# Tuning a minibinder against bacteriocin-protection protein

A lone tryptophan sits among the arginines, glutamates and cysteines of the site we are working on in bacteriocin-protection protein. Facing it is a helical minibinder of 74 residues. Every structure and binding effect described here is computed, and none is measured.

Target sequence: MSSSRVPGGVVHTLPADLRDVLSANPTALEAWRDITPLARNEFICWVEDAKQETTRARRIRRTKEELEEGQRRPCCWPGCKHRERTGH

Starting binder sequence: SNLNIEEIIKRFKEIVKQPDAMRKLREAARQYSQSDLEILLETFDELALKDKSNAEFYSSVSNQVEAVLDEFAQ

Modelled complex:
């Protein structure tokens, strides 16, 4: 049942709530699989950086919507701070 | 303070042309009250859905406004 893997990011594991939204929305899931591993990592980092549950829920919804609109990376996210060992 | 959406769009469009635009958007957003920012978030999310040709700009704004709002609940 869960053998259809929804790929994660370079550093960040795909959280269950974001995975569930992507799995339920075929257009967004197709785009998610098509973007780069670095881009997936940026979306996951953005979602997980939320401090409030309402912010997290909006970022998950916005990830789906932005992917459906053809965006290939999170709009204007300054970058994953948890990749300190990458890209100096 | 009063929200003039058309004026805010014009201001924010000028900001996104500048270097370090996202930080400057957050700085500008911090000048608004929490309740005004909630209105701006909903307004720009709606604009992004209604106007696809400018959706990236509207999403940029709503994402930075949301980031500022997220700080208030700490």
């Amino acid at each position: 049942m869960s053998s259809s893997r929804v790929p994660g990011g370079v550093v960040h594991t795909l959280p269950a709530d974001l995975r569930d939204v992507l799995s339920a929305n075929p257009t967004a899931l197709e785009a998610w699989r098509d973007i780069t591993p670095l881009a997936r990592n940026e979306f996951i980092c953005w979602v997980e950086d939320a401090k409030q549950e309402t912010t997290r829920a909006r970022r998950i919804r916005r990830t789906k919507e932005e992917l459906e609109e053809g965006q290939r990376r999170p709009c204007c996210w300054p970058g994953c701070k948890h990749r300190e060992r990458t890209g100096h | 303070s009063n929200l003039n959406i058309e004026e805010i769009i014009k201001r924010f469009k000028e900001i996104v042309k500048q270097p370090d635009a996202m930080r400057k958007l957050r700085e500008a957003a911090r000048q608004y009250s929490q309740s005004d920012l909630e209105i701006l978030l909903e307004t720009f999310d709606e604009l992004a859905l209604k106007d696809k040709s400018n959706a990236e700009f509207y999403s940029s704004v709503s994402n930075q406004v949301e980031a500022v709002l997220d700080e208030f609940a700490q």

The starting binder meets the target mainly through helices 3 and 4. From helix 3, L41 rests on target R58, and D45 forms salt bridges with target R61 and R62. From helix 4, N63 lies against the target's tryptophan, W46, while E66 pairs with target R59, and D70 meets the target loop at K51 and Q52.

Each variant carries one mutation and is compared with the parent, meaning the best design so far. Both chains begin with a glutamate at position 66, so watch which one is meant.

## E to R at position 56

In our computational screen, E to R at position 56 is predicted to strengthen binding. The original glutamate, on helix 4, only grazes target Q71 and C75. Arginine is longer and ends in hydrogen bond donors, and it bonds to Q71.

That bond plausibly explains the gain, although other contacts lapse: binder D45 and S59 let go of target R62, and binder N63 leaves target W46. This variant becomes the parent.

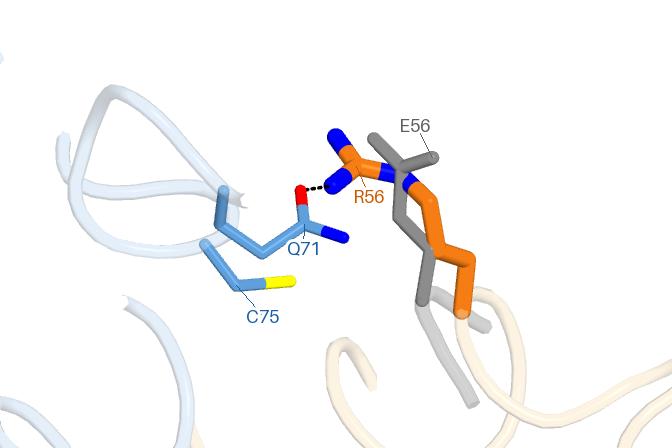
E to R at binder position 56 beside target Q71 and C75, with the old side chain in gray, the new one in orange and target residues in blue. Throughout, dashed lines are the polar contacts of just the one model drawn; the text follows the consensus of the predictions, so the two can differ.

## E to Q at position 66

The variant with E to Q at position 66 is predicted to be a much weaker binder than the parent. The parent's glutamate, on helix 4, forms salt bridges with target R58 and R59. Glutamine has nearly the same shape and still touches target T55 and R58, but without a charge it cannot form those bridges.

The lost charge is the likely cause, though the binder also loses hydrogen bonds to the target loop at K51 and Q52. Contacts gained with target R62 and E65 do not compensate, and we keep the parent.

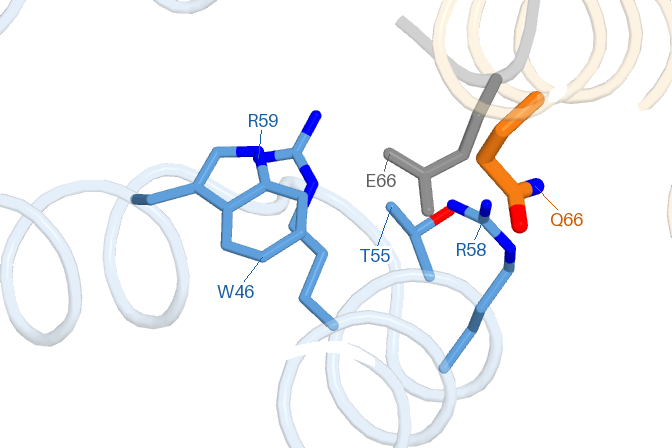
E to Q at binder position 66, with target W46, T55, R58 and R59.

## S to T at position 59

With S to T at position 59 applied, predicted binding to the target is enhanced. The serine, on helix 4, makes only glancing contact with target R62 and C75. Threonine keeps the hydroxyl, adds a methyl group and settles against C75. The extra bulk probably fills a small gap beside the cysteine. We carry T59 forward along with R56.

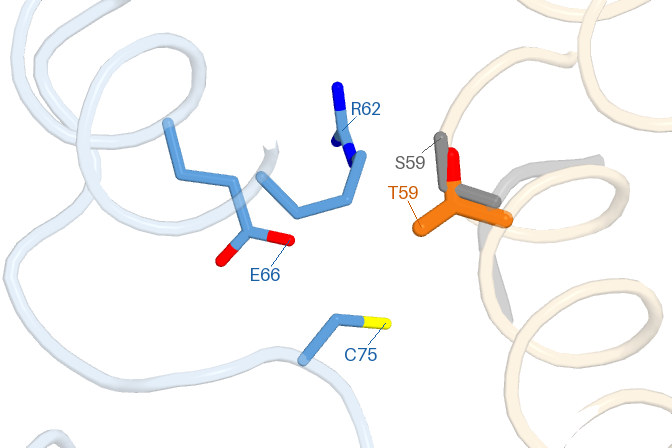
S to T at binder position 59, with target R62, E66 and C75.

## Q to E at position 34

Carrying Q to E at position 34, the binder is expected to attach about as firmly as the parent. Neither side chain at this helix 3 position holds a lasting contact with the target, so the new charge presumably has little to act on. Elsewhere, the hydrogen bond from binder R56 to target Q71, which comes and goes between models, reappears. The parent keeps Q34.

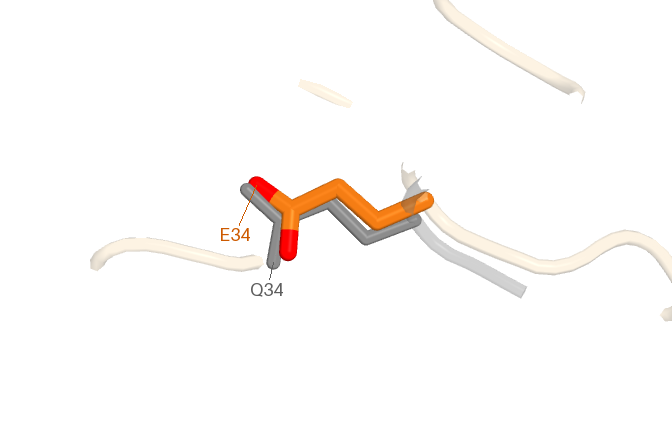
Q to E at binder position 34, with no target residue near enough to draw.

## D to S at position 70

If we make D to S at position 70, binding is predicted to be far poorer. The aspartate, near the end of helix 4, nestles against target A50, K51 and T55. It accepts hydrogen bonds from the backbone of target K51 and Q52 and also bonds to T55. Backbone amides exposed in a loop are natural partners for a carboxylate.

Serine, shorter and neutral, holds none of these contacts, and the backbone bond from binder L69 to target Q52 goes too. The loop appears to lose its anchor, so D70 stays.

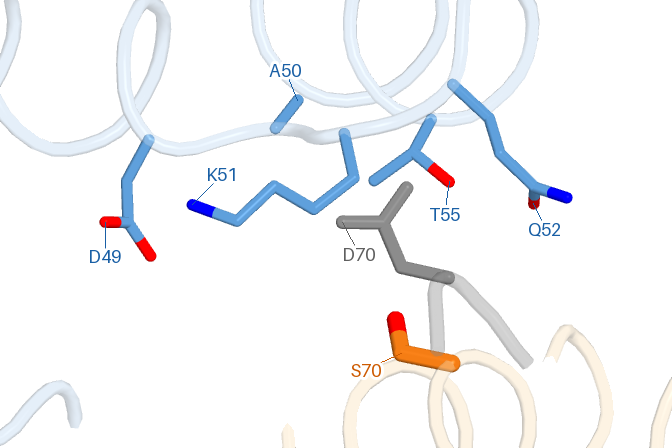
D to S at binder position 70, with target D49, A50, K51, Q52 and T55.

## E to D at position 66

Swapped into the parent, E to D at position 66 boosts modelled binding. Aspartate is shorter by a methylene and gives up the contact with target T55, but it keeps the salt bridges to target R58 and R59. Meanwhile, binder D45 regains its bridge to target R62, binder L49 meets target E65, and binder R56 bonds to target Q71.

One reading is that the shorter acid supplies the same charge while letting the helices seat better. D66 joins R56 and T59 in the parent.

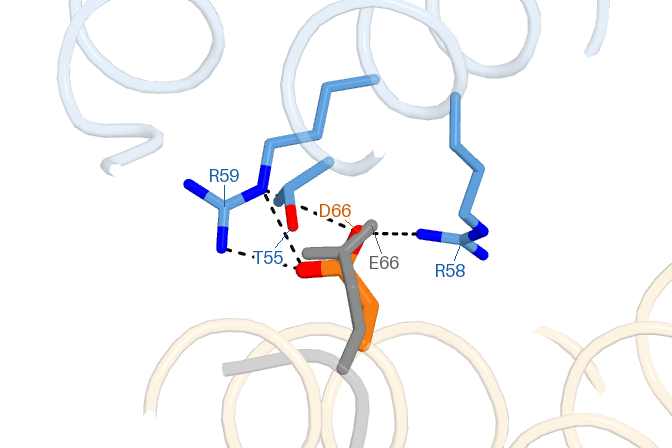
E to D at binder position 66, with target T55, R58 and R59.

## R to A at position 56

Our screen predicts that R to A at position 56 greatly weakens binding. The arginine bonds to target Q71 and lies along target C75, whereas alanine cannot reach Q71 and merely brushes C75. Since the other contacts hold steady, the drop suggests that the arginine contributes in its own right, beyond having displaced a glutamate. We retain R56.

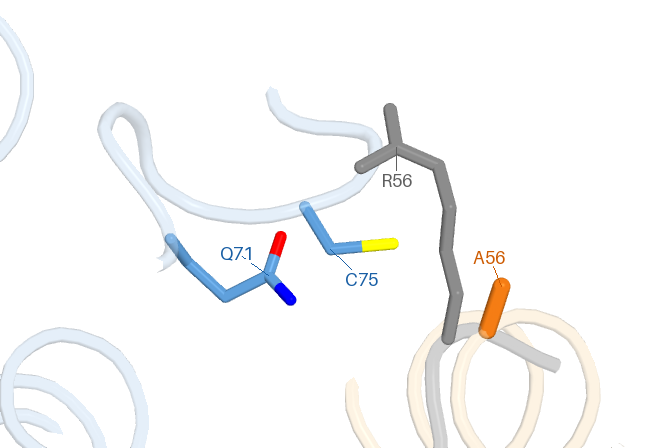
R to A at binder position 56, with target Q71 and C75.

## N to E at position 63

The variant with N to E at position 63 is computed to be a far weaker binder than the parent. From the middle of helix 4, the asparagine rests on target W46 and hydrogen bonds to target R58, E66 and the backbone of C75. Its amide can both donate and accept, which suits these mixed partners.

Glutamate still touches W46 but loses the hydrogen bonds and brings a negative charge close to target E66. Lost bonding and repulsion probably both contribute. N63 stays.

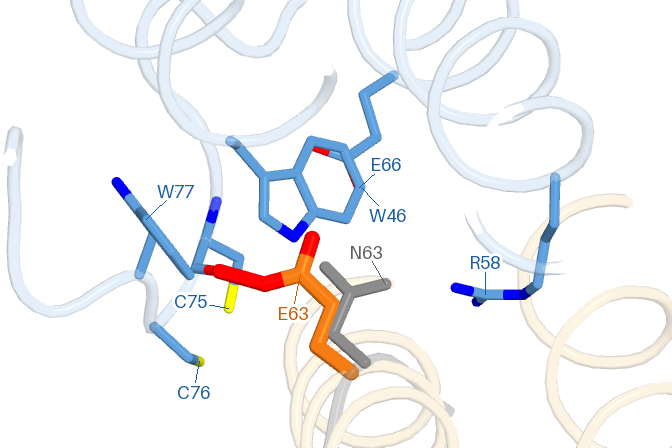
N to E at binder position 63, with target W46, R58, E66, C75, C76 and W77.

## D to Q at position 70

With D to Q at position 70 in place, binding is expected to be reduced. Glutamine preserves the hydrogen bonds to target T55 and the K51 backbone. However, it loses touch with target A50 and Q52, and binder L69 also releases Q52. Keeping part of the network may be why the penalty is milder than with serine. The parent is unchanged.

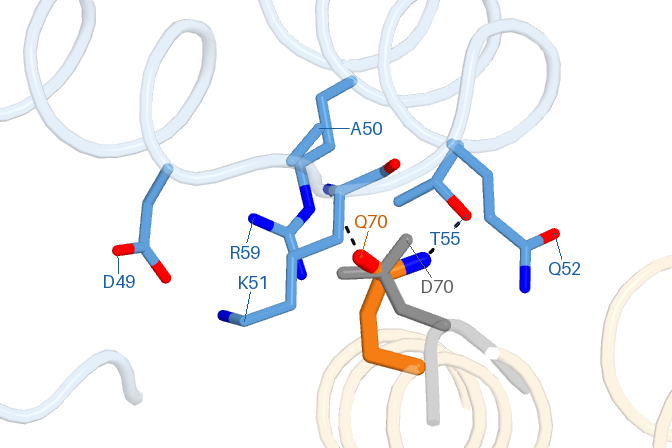
D to Q at binder position 70, with target D49, A50, K51, Q52, T55 and R59.

## F to Q at position 72

Carrying F to Q at position 72, the binder is predicted to hold the target with roughly equal firmness. This residue sits in the loop after helix 4, where phenylalanine bonds to target Q52 through its backbone. Glutamine only skims Q52, which suggests that neither the ring nor this peripheral bond adds much. With no clear gain, we keep F72.

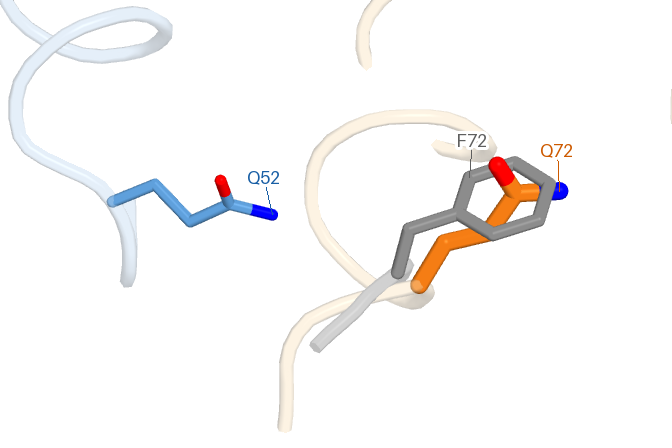
F to Q at binder position 72, with target Q52.

## S to F at position 60

If S to F at position 60 is made, modelled binding is poorer. The serine, on helix 4, sits against target C76. Phenylalanine touches target C75 as well, but binder Q64 loses its hydrogen bond to the C76 backbone.

The ring may crowd that stretch of the target enough to break the bond. When you enlarge a side chain, check what its neighbours give up. S60 stays.

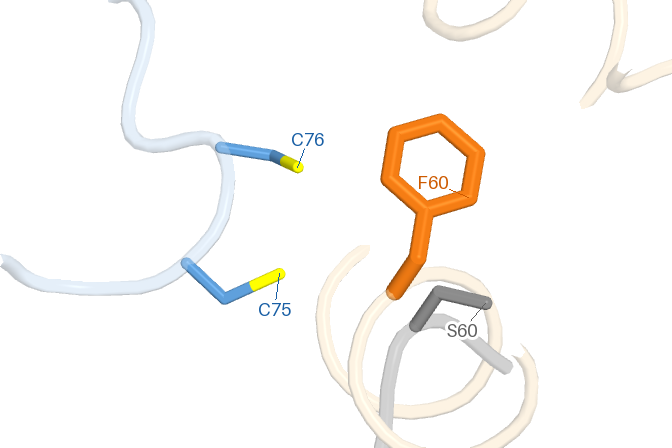
S to F at binder position 60, with target C75 and C76.

## D to Q at position 66

Introduced into the parent, D to Q at position 66 sharply impairs predicted binding. Glutamine gains a hydrogen bond to target T55 but forfeits the salt bridges to target R58 and R59. Farther away, binder M22, R56 and N63 lose contacts with target C76, Q71 and W46, respectively.

Glutamine has now fared badly against both acids, which points to charge as the important property here. We keep D66.

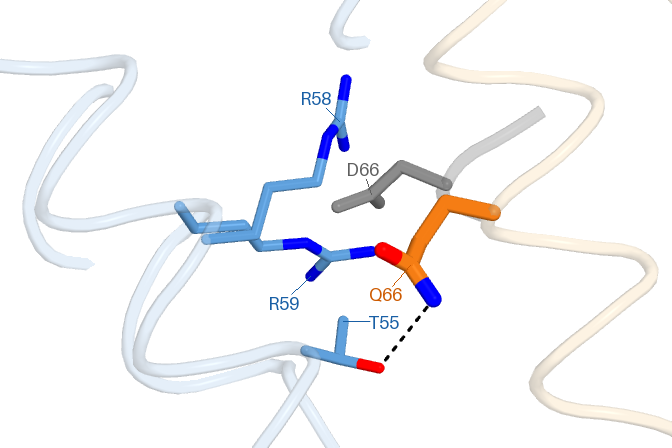
D to Q at binder position 66, with target T55, R58 and R59.

## D to W at position 66

In the screen, D to W at position 66 is predicted to weaken binding severely. The variant cannot be placed reliably on the target, so there are no new contacts to interpret. Tryptophan lacks the charge that pairs aspartate with target R58 and R59, and its bulk may fit poorly, but that explanation is conjecture. The mutation is dropped.

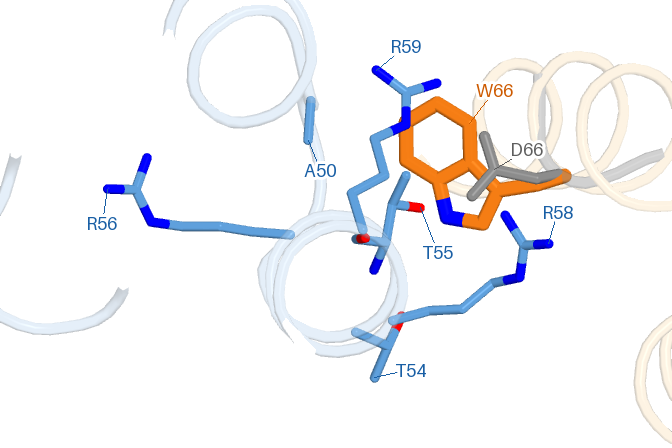
D to W at binder position 66, laid onto the parent's pose, with target A50, T54, T55, R56, R58 and R59.

## L to F at position 41

The variant with L to F at position 41 is expected to be a much weaker binder than the parent. The leucine, on helix 3, leans on target R58, and phenylalanine extends that contact to target R62. Yet R58 loses its salt bridge with binder D45 and its hydrogen bonds with binder S62 and N63. D45 also ends up near the like charge of target E65.

The ring seems to disturb the polar network around R58. New contacts from binder E42 to target R61 and binder L69 to R58 do not offset this, and L41 stays.

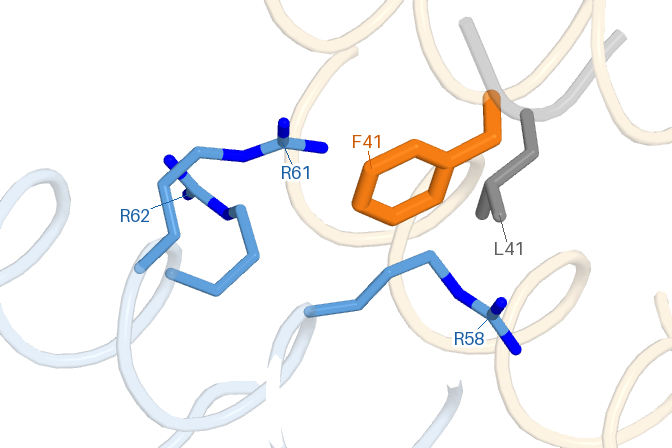
L to F at binder position 41, with target R58, R61 and R62.

## D to S at position 66

With D to S at position 66 applied, computed binding is reduced. Serine still touches target R58, but the salt bridges to R58 and R59 disappear. Binder D45 and T59 also release target R62, and binder L49 leaves target E65.

This again fits a need for negative charge, although the contacts do not show why serine costs less than glutamine. The parent keeps D66.

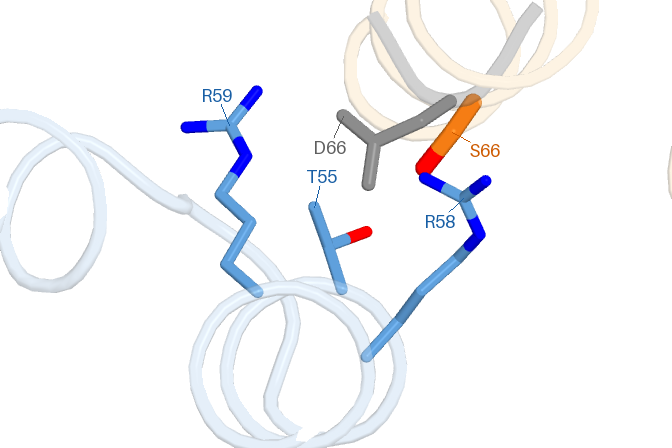
D to S at binder position 66, with target T55, R58 and R59.

## D to P at position 70

Swapped into the parent, D to P at position 70 heavily impairs predicted binding. Proline maintains none of the aspartate's contacts with target A50, K51, Q52 and T55, and binder L69 again loses its backbone bond to Q52. Proline has no polar side chain to offer the loop and may also distort the end of helix 4. We retain D70.

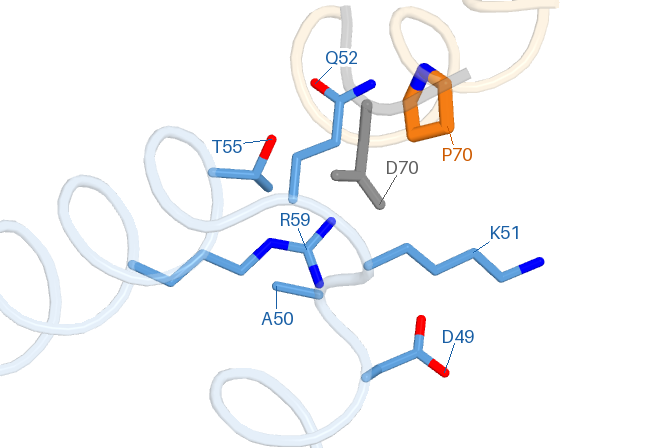
D to P at binder position 70, with target D49, A50, K51, Q52, T55 and R59.

## The final design

The best design combines E to R at position 56, S to T at position 59 and E to D at position 66, all on helix 4. It is predicted to bind far better than the starting design, and its interface is modelled with confidence.

Final binder sequence: SNLNIEEIIKRFKEIVKQPDAMRKLREAARQYSQSDLEILLETFDELALKDKSNARFYTSVSNQVDAVLDEFAQ

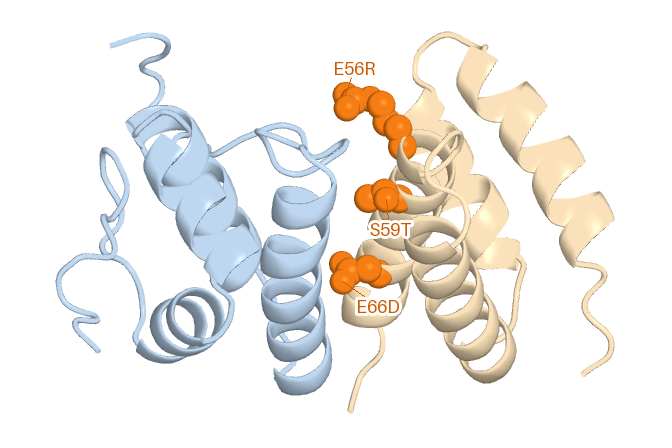
The whole final complex, with the target in pale blue, the binder in pale orange and the side chains that differ from the start as orange spheres.

## What this target wants from a binder

The predictions favor aspartate at binder positions 66 and 70, apparently for different reasons. At 66, a short acid pairs with target R58 and R59. At 70, the carboxylate holds target T55 and the loop backbone at K51 and Q52. At binder position 63, beside target W46, they favor an amide that can both donate and accept hydrogen bonds.

Around the target cysteines, the preferred binder has an arginine at 56 that reaches target Q71, a threonine at 59 against target C75, and a small serine at 60. On helix 3, leucine at 41 leaves target R58 able to engage binder D45, S62 and N63. Binder positions 34 and 72 tolerate the mutations tried.

The predictions argue against neutral residues at 66 or 70, trimming 56 to alanine, and an acid at 63 facing target E66. They also disfavor phenylalanine at 41 or 60, where the ring touches more of the target but neighbouring polar bonds are lost.